User: The target is a bacterial TfoX N-terminal domain-containing protein: MPNDHQKPKPKKAKIKDPNAEHFFQLLDAQSPTTSRAMFGGYGFYSEGGPMYALYAIDQVYFKVDDANRPHFESAGQGPFIWDGGEKPTAMSYFSIPSEDWQNPDKLIEWITLAQQAADRAAAKNPKKKPRKIP
The starting binder is an antibody Fv: VH: QVQLVQSGAEMKKPGASVKVSCKASGYTFEDYYIHWVRQAPGQGLEWMGWIFPELGMTNYAQKFQDWVTMTRDTSINTAYMELRLRSDDTAVYYCAREVEDDDVPGLGDWGQGTLVTVSS VL: DIQMTQSPSFLSASVGDRVTITCRASQGIKNYLAWYQQKPGKAPKLLIYAASILQRGVPSRFGGSGSGTEFTLTISSLQPEDFATYYCQQRLGKTSTFGPGTKVEIK

Structure prediction before any mutation:
Amino acid sequence: MPNDHQKPKPKKAKIKDPNAEHFFQLLDAQSPTTSRAMFGGYGFYSEGGPMYALYAIDQVYFKVDDANRPHFESAGQGPFIWDGGEKPTAMSYFSIPSEDWQNPDKLIEWITLAQQAADRAAAKNPKKKPRKIP
Amino acid sequence: QVQLVQSGAEMKKPGASVKVSCKASGYTFEDYYIHWVRQAPGQGLEWMGWIFPELGMTNYAQKFQDWVTMTRDTSINTAYMELRLRSDDTAVYYCAREVEDDDVPGLGDWGQGTLVTVSS
Amino acid sequence: DIQMTQSPSFLSASVGDRVTITCRASQGIKNYLAWYQQKPGKAPKLLIYAASILQRGVPSRFGGSGSGTEFTLTISSLQPEDFATYYCQQRLGKTSTFGPGTKVEIK
């Protein structure tokens, strides 16, 4: 092979938490993903697109909306709870069954559900609507 | 280039609320923390809290926990700080954007400030 | 909340002097510290982040050092435009705190 002696450049290493890096690699293997550091965690984005998952407190949570919520609830999964504000707040990001991280066919299903929710939210973004001229 | 443009000065009485806006341009609004910082006349800077616009997550300084509400409207790239006013809340209120999303934080872009005067 | 102190509260120096301002945190904050310059009537301007990294566009006479609980801002050769108040800010964890400020006057 012409590049046997030249390794491909690794993806830019943004993730310092090894557990978060592990989850990032699992997601990226199924669907091209980028990451961004946040308070106490990371956001995971579709390549060139919206955030569809987040990592906090050693877990990954996937974006949920009214259309995909039943899939998560029927699997017994619940929301990420942010407790830093005025009161604990349930976010629209739900866990998935831990065993499904080791099952690529299941994992891509969860990723697809989350990416579709993120895409629906992005499609409602008025930045893509005509602006009123000042 | 990044701009944060704040709403105009306000005059209020104790017990009223004020809602200061901070309209962002020149970057992807959802991706960066917005902090609110105030400064009473002749005094130092006082951190009030932050909001992460993508998620709407907030975190407030303990002093402000029961008094401030920070929100945003991602459809118009605008962050808001609403404060239930007491007589000692006269200050200039700034919004500021955290720079460098995966490095150590710094507030690299600032709004022009909004003077809120509370008089009885 | 993490408490921040600064020393001195006030200093007067001549153009060309080396000026050192100290900021102390009540607990370890790693290198999660920033320095700001504020001139009267204006918003603060970020000088240094991550304790020692100079913000783009800031003159090289400014430098920062320290980690953990003690940090310094140094101006190697004070200029007339450096008359301002300087604030440190920590941002470890969920919250942030500014120091009380150091006012620098030019003699």
Where do they meet?

Expert: On target strands bearing Arg36, Met38 and Tyr42, and loops bearing Phe39, Trp82, Met91 and several lysines. Numbering is sequential along each chain; residues not marked heavy or light are the target's. All structures and binding effects are computed, not measured, and may be mistaken.

User: Does changing heavy Tyr33 to Glu and heavy Met57 to Ser improve or worsen binding?

Expert: It is predicted to worsen it. Heavy Tyr33 in CDR-H1 packs against Met38 and Phe39, hydrogen-bonding to the latter's backbone; heavy Met57 in CDR-H2 touches Trp82 and Met91. The variant cannot be placed reliably. Polar replacements probably suit these greasy surfaces poorly, though their effects are inseparable.

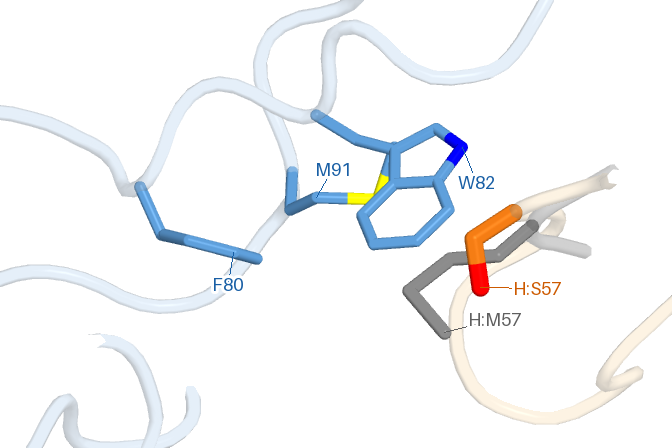
Heavy Met57 to Ser near Phe80, Trp82 and Met91, with the old side chain gray, the new orange and target residues blue. In every panel, a dashed line is a polar contact in that particular model; the discussion ignores those that don't recur across predictions.

User: If I introduce heavy Leu55 to Asp, does binding go down?

Expert: Yes, predicted binding drops. This CDR-H2 leucine rests against Met51, Leu54 and Tyr93. Aspartate yields no dependable pose, plausibly because burying a charge there is costly.

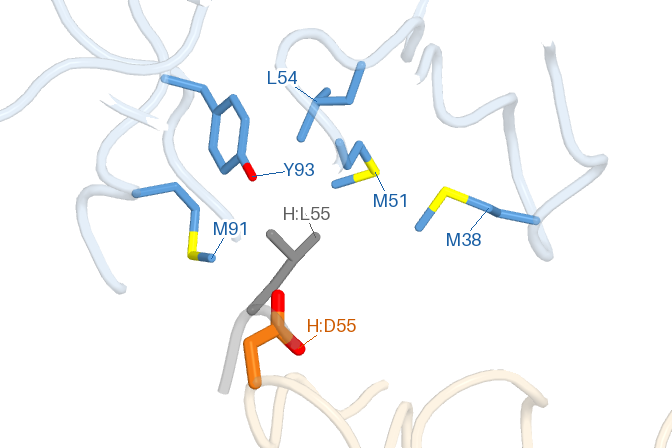
Heavy Leu55 to Asp near Met51, Leu54 and Tyr93.

User: Is the effect of heavy Trp50 to Tyr with heavy Glu54 to Val positive, negative or null?

Expert: Negative, as modelled. In CDR-H2, heavy Trp50 contacts Phe39 and Trp82, and heavy Glu54 contacts Met51. The new arrangement is uncertain. A smaller ring may cover less aromatic surface, but either replacement could be responsible.

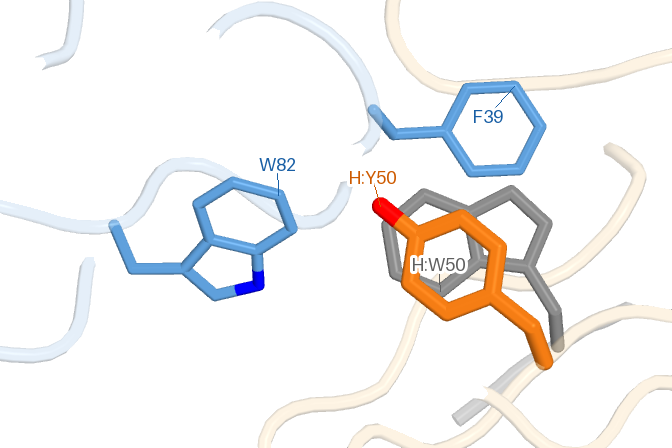
Heavy Trp50 to Tyr near Phe39 and Trp82.

User: What's the verdict on heavy Phe52 to Ala with heavy Glu98 to Ile?

Expert: Unfavorable: weaker predicted binding. Heavy Phe52 in CDR-H2 leans on Met38, while heavy Glu98 in CDR-H3 only grazes Phe39. No trustworthy pose emerges. Removing the ring may leave a gap, though neither replacement is isolated.

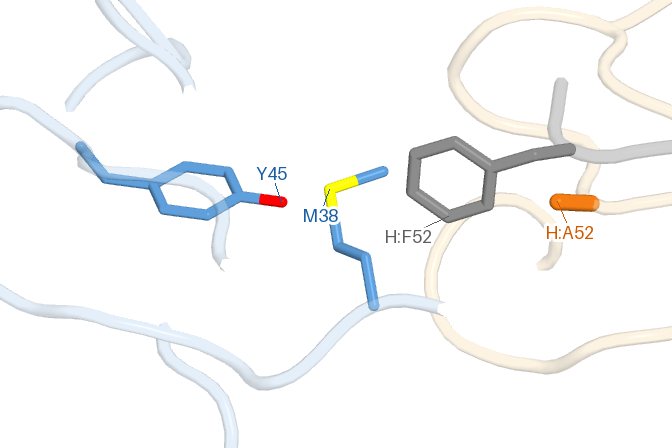
Heavy Phe52 to Ala near Met38 and Tyr45.

User: Does heavy Tyr33 to Leu with heavy Asp101 to Thr improve or worsen binding?

Expert: It improves predicted binding, making this the working design. Leucine gives up tyrosine's hydrogen bond but keeps the nonpolar contact with Met38 and Phe39. In CDR-H3, heavy 101 goes from brushing Arg36 to a backbone hydrogen bond with Ala37. The pose shifts, and heavy Asp31 gains a salt bridge to Arg36. Neither replacement can be credited alone.

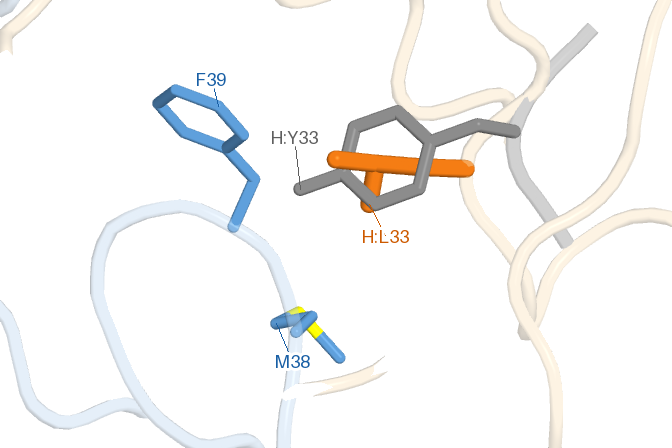
Heavy Tyr33 to Leu near Met38 and Phe39.

User: With heavy Tyr32 to Arg and heavy Asp102 to Leu, does binding go down?

Expert: Yes, the prediction falls sharply. Heavy Tyr32 in CDR-H1 packs and hydrogen-bonds with Arg36; heavy Asp102 in CDR-H3 touches Lys14. The variant's placement is unreliable. Both replacements make the binder more positive beside positive target residues, a likely penalty.

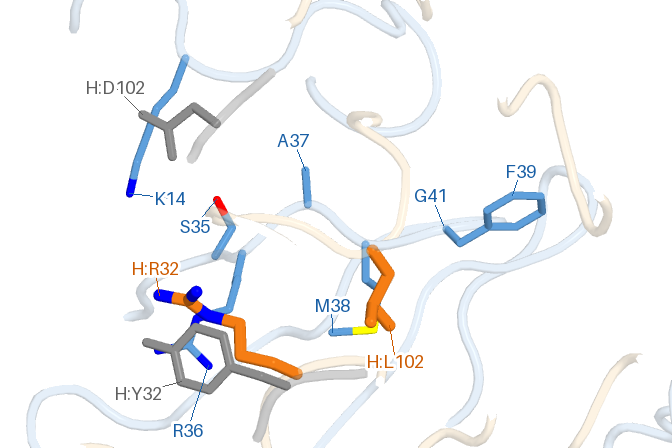
Heavy Asp102 to Leu and heavy Tyr32 to Arg, laid onto the earlier pose, near Lys14 and Arg36.

User: Is heavy Asp103 to Tyr positive, negative or null?

Expert: Strongly negative in the prediction. This CDR-H3 aspartate lies against Lys16, and tyrosine leaves the pose unresolved. A bulky neutral ring probably suits that lysine less than an acid does.

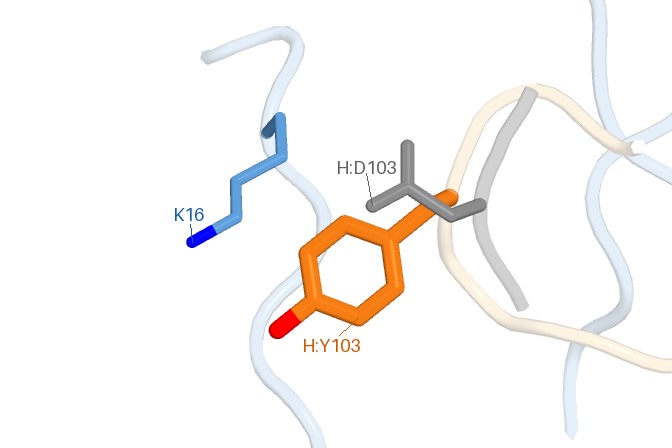
Heavy Asp103 to Tyr near Lys16.

User: What's the verdict on heavy Gly108 to Ala?

Expert: Favorable: stronger predicted binding, so it joins the working design. Neither residue at this CDR-H3 position steadily touches the target. Elsewhere, heavy Phe52 and heavy Met57 gain Phe39, while heavy Leu33 loses Met38 and the bonds to Arg36 rearrange. Alanine might stiffen the loop, but the contacts don't settle the cause.

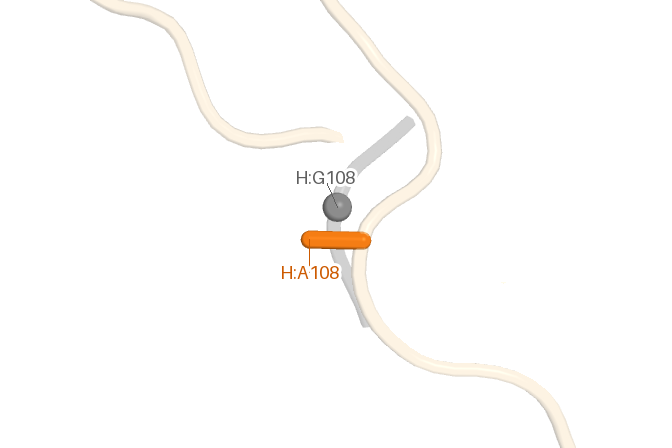
Heavy Gly108 to Ala, with no target residue near enough to draw.

User: Does heavy Asp103 to Glu improve or worsen binding?

Expert: It is expected to improve it, and is carried forward. The aspartate by now hydrogen-bonds to Tyr42 and the Lys16 backbone, and packs against Ala37 and Tyr42. Glutamate keeps all this and adds packing against Lys16, suggesting that extra reach helps when the charge is preserved.

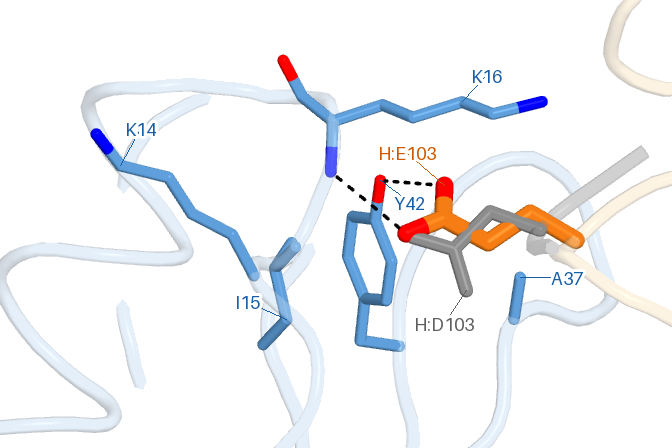
Heavy Asp103 to Glu near Lys16, Ala37 and Tyr42.

User: If I introduce heavy Phe52 to Trp, does binding go down?

Expert: Yes, computed binding drops. Both rings contact Met38, Phe39 and Met51, but heavy Glu54 loses its salt bridge to Lys63. The larger ring may disturb its neighbors, outweighing new hydrogen bonds to Lys127.

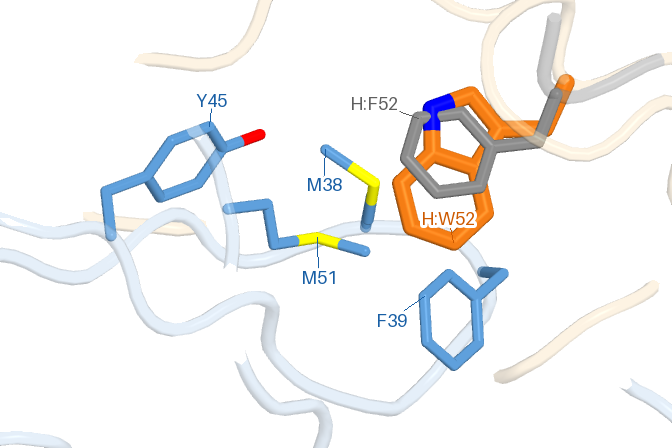
Heavy Phe52 to Trp near Met38, Phe39 and Met51.

User: Is light Arg91 to Lys positive, negative or null?

Expert: Null, as predicted, so the working design keeps arginine. This CDR-L3 residue only skims Phe39, and lysine makes no lasting contact. The charge is conserved, and little contact seems at stake.

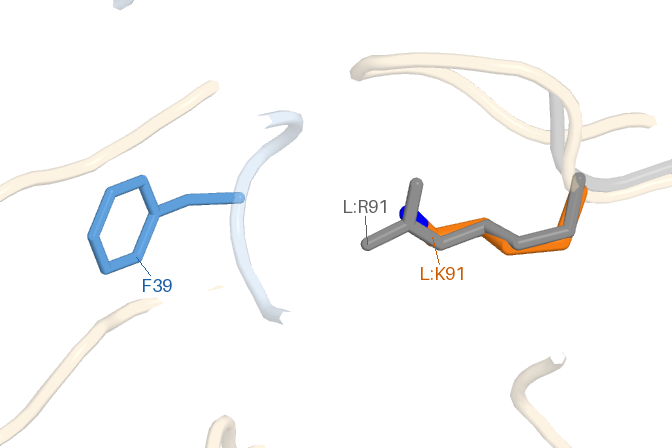
Light Arg91 to Lys near Phe39.

User: What's the verdict on heavy Tyr32 to His together with light Arg91 to Lys?

Expert: Unfavorable: weaker modelled binding. Histidine trades tyrosine's packing on Arg36 for a hydrogen bond, and light Lys91 again sits clear of the target. Several contacts appear elsewhere, so the interface offers no clear explanation.

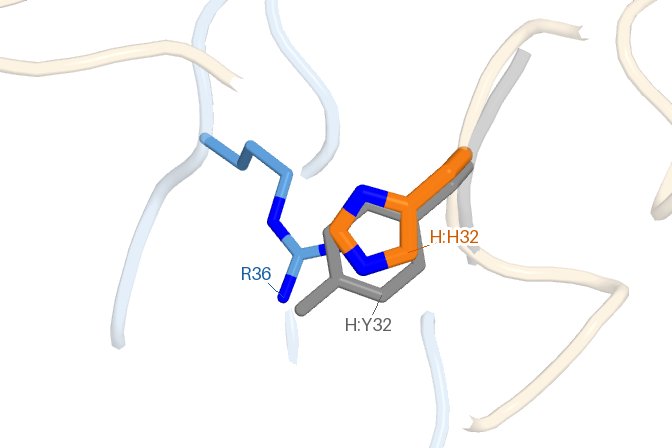
Heavy Tyr32 to His near Arg36.

User: Does heavy Asp31 to Ile with heavy Phe52 to Gly improve or worsen binding?

Expert: It greatly worsens predicted binding. Heavy Asp31 in CDR-H1 touches Tyr45 and bonds to Arg36 through its backbone; heavy Phe52 contacts Met38, Phe39 and Met51. The variant docks differently, with isoleucine against Lys106 and glycine scarcely reaching Glu109. Losing both acid and ring presumably unseats it.

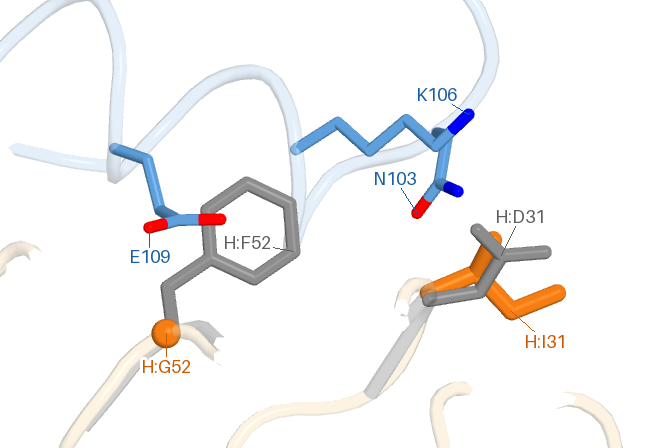
Heavy Asp31 to Ile and heavy Phe52 to Gly near Asn103, Lys106 and Glu109, with the old binder laid onto the new pose.

User: With heavy Tyr32 to His alone, does binding go down?

Expert: No, predicted binding holds steady, and tyrosine stays. Histidine only brushes Arg36, which also loses its bonds to heavy Asp31 and heavy Glu100. Since light Lys91 alone is also neutral, the earlier predicted loss appears to need both replacements.

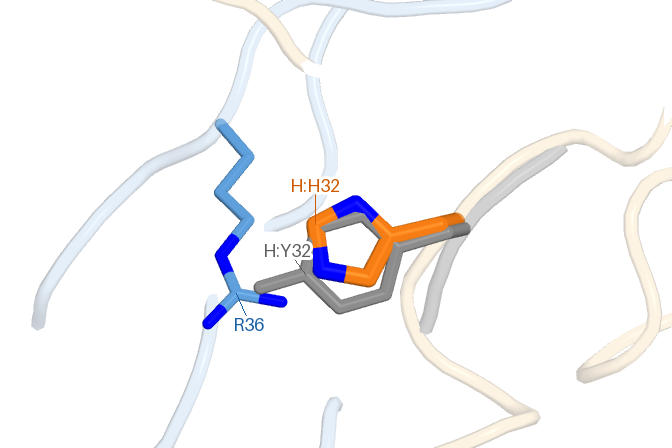
Heavy Tyr32 to His near Arg36.

User: Is heavy Thr101 to Glu positive, negative or null?

Expert: Null by prediction, so threonine remains. At this stage neither residue holds a steady target contact, which may explain the tolerance. New bonds from elsewhere to Lys127 bring no evident benefit.

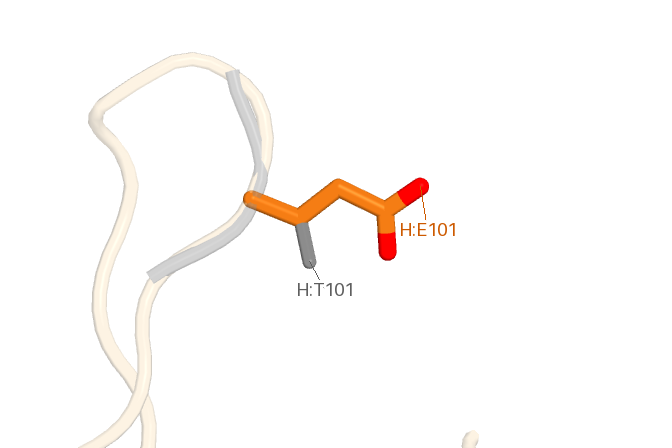
Heavy Thr101 to Glu, with no target residue near enough to draw.

User: What's the verdict on heavy Leu55 to Ile with heavy Met57 to Ala?

Expert: Unfavorable: weaker expected binding. Isoleucine keeps Tyr93 and adds Met91, but alanine retains only Trp82, giving up methionine's contacts with Phe39 and Met91. Heavy Glu54 also loses its Lys128 salt bridge. Thinner nonpolar packing is a plausible cause, though the replacements aren't separated.

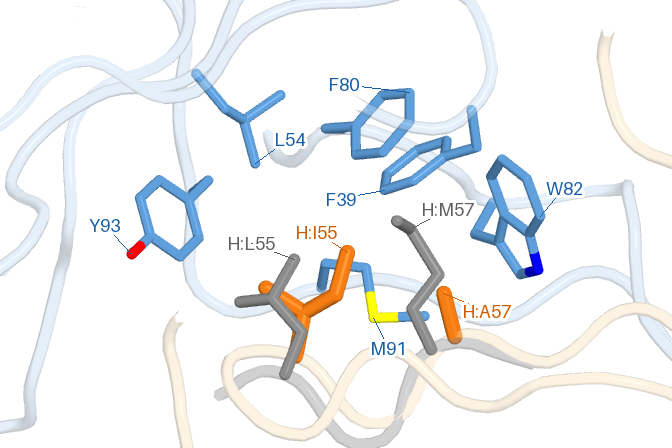
Heavy Met57 to Ala and heavy Leu55 to Ile near Phe39, Trp82, Met91 and Tyr93.

User: Which design is best overall?

Expert: The one with four heavy replacements: Tyr33 to Leu, Asp101 to Thr, Asp103 to Glu and Gly108 to Ala. It is predicted to bind far better than the start, with a confidently modelled interface: VH: QVQLVQSGAEMKKPGASVKVSCKASGYTFEDYLIHWVRQAPGQGLEWMGWIFPELGMTNYAQKFQDWVTMTRDTSINTAYMELRLRSDDTAVYYCAREVETDEVPGLADWGQGTLVTVSS VL: DIQMTQSPSFLSASVGDRVTITCRASQGIKNYLAWYQQKPGKAPKLLIYAASILQRGVPSRFGGSGSGTEFTLTISSLQPEDFATYYCQQRLGKTSTFGPGTKVEIK

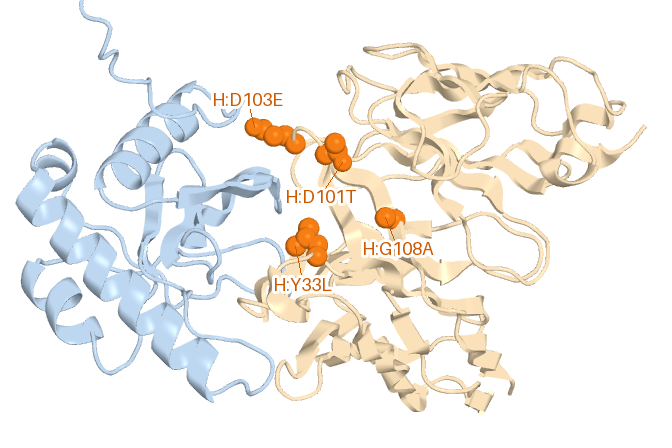
The final complex, target pale blue and binder pale orange, with changed side chains as orange spheres.

User: What does this target want from a binder?

Expert: The predictions favor a nonpolar center with acidic edges. Heavy Trp50, Phe52, Leu55 and Met57 cover the target's Met38, Phe39, Met51, Trp82, Met91 and Tyr93, with phenylalanine preferred to tryptophan at heavy 52. Around them, heavy Glu54 pairs with Lys63 and Lys128, heavy Glu100 with Arg36, and heavy Asp102 with Lys16, while heavy Glu103 reaches Lys16 and Tyr42. Alanine is favored over glycine at heavy 108.

They disfavor charged or much smaller side chains in the center, a bulky ring at heavy 103, and added positive charge near the target's arginine and lysines, although several of these lessons rest on paired replacements.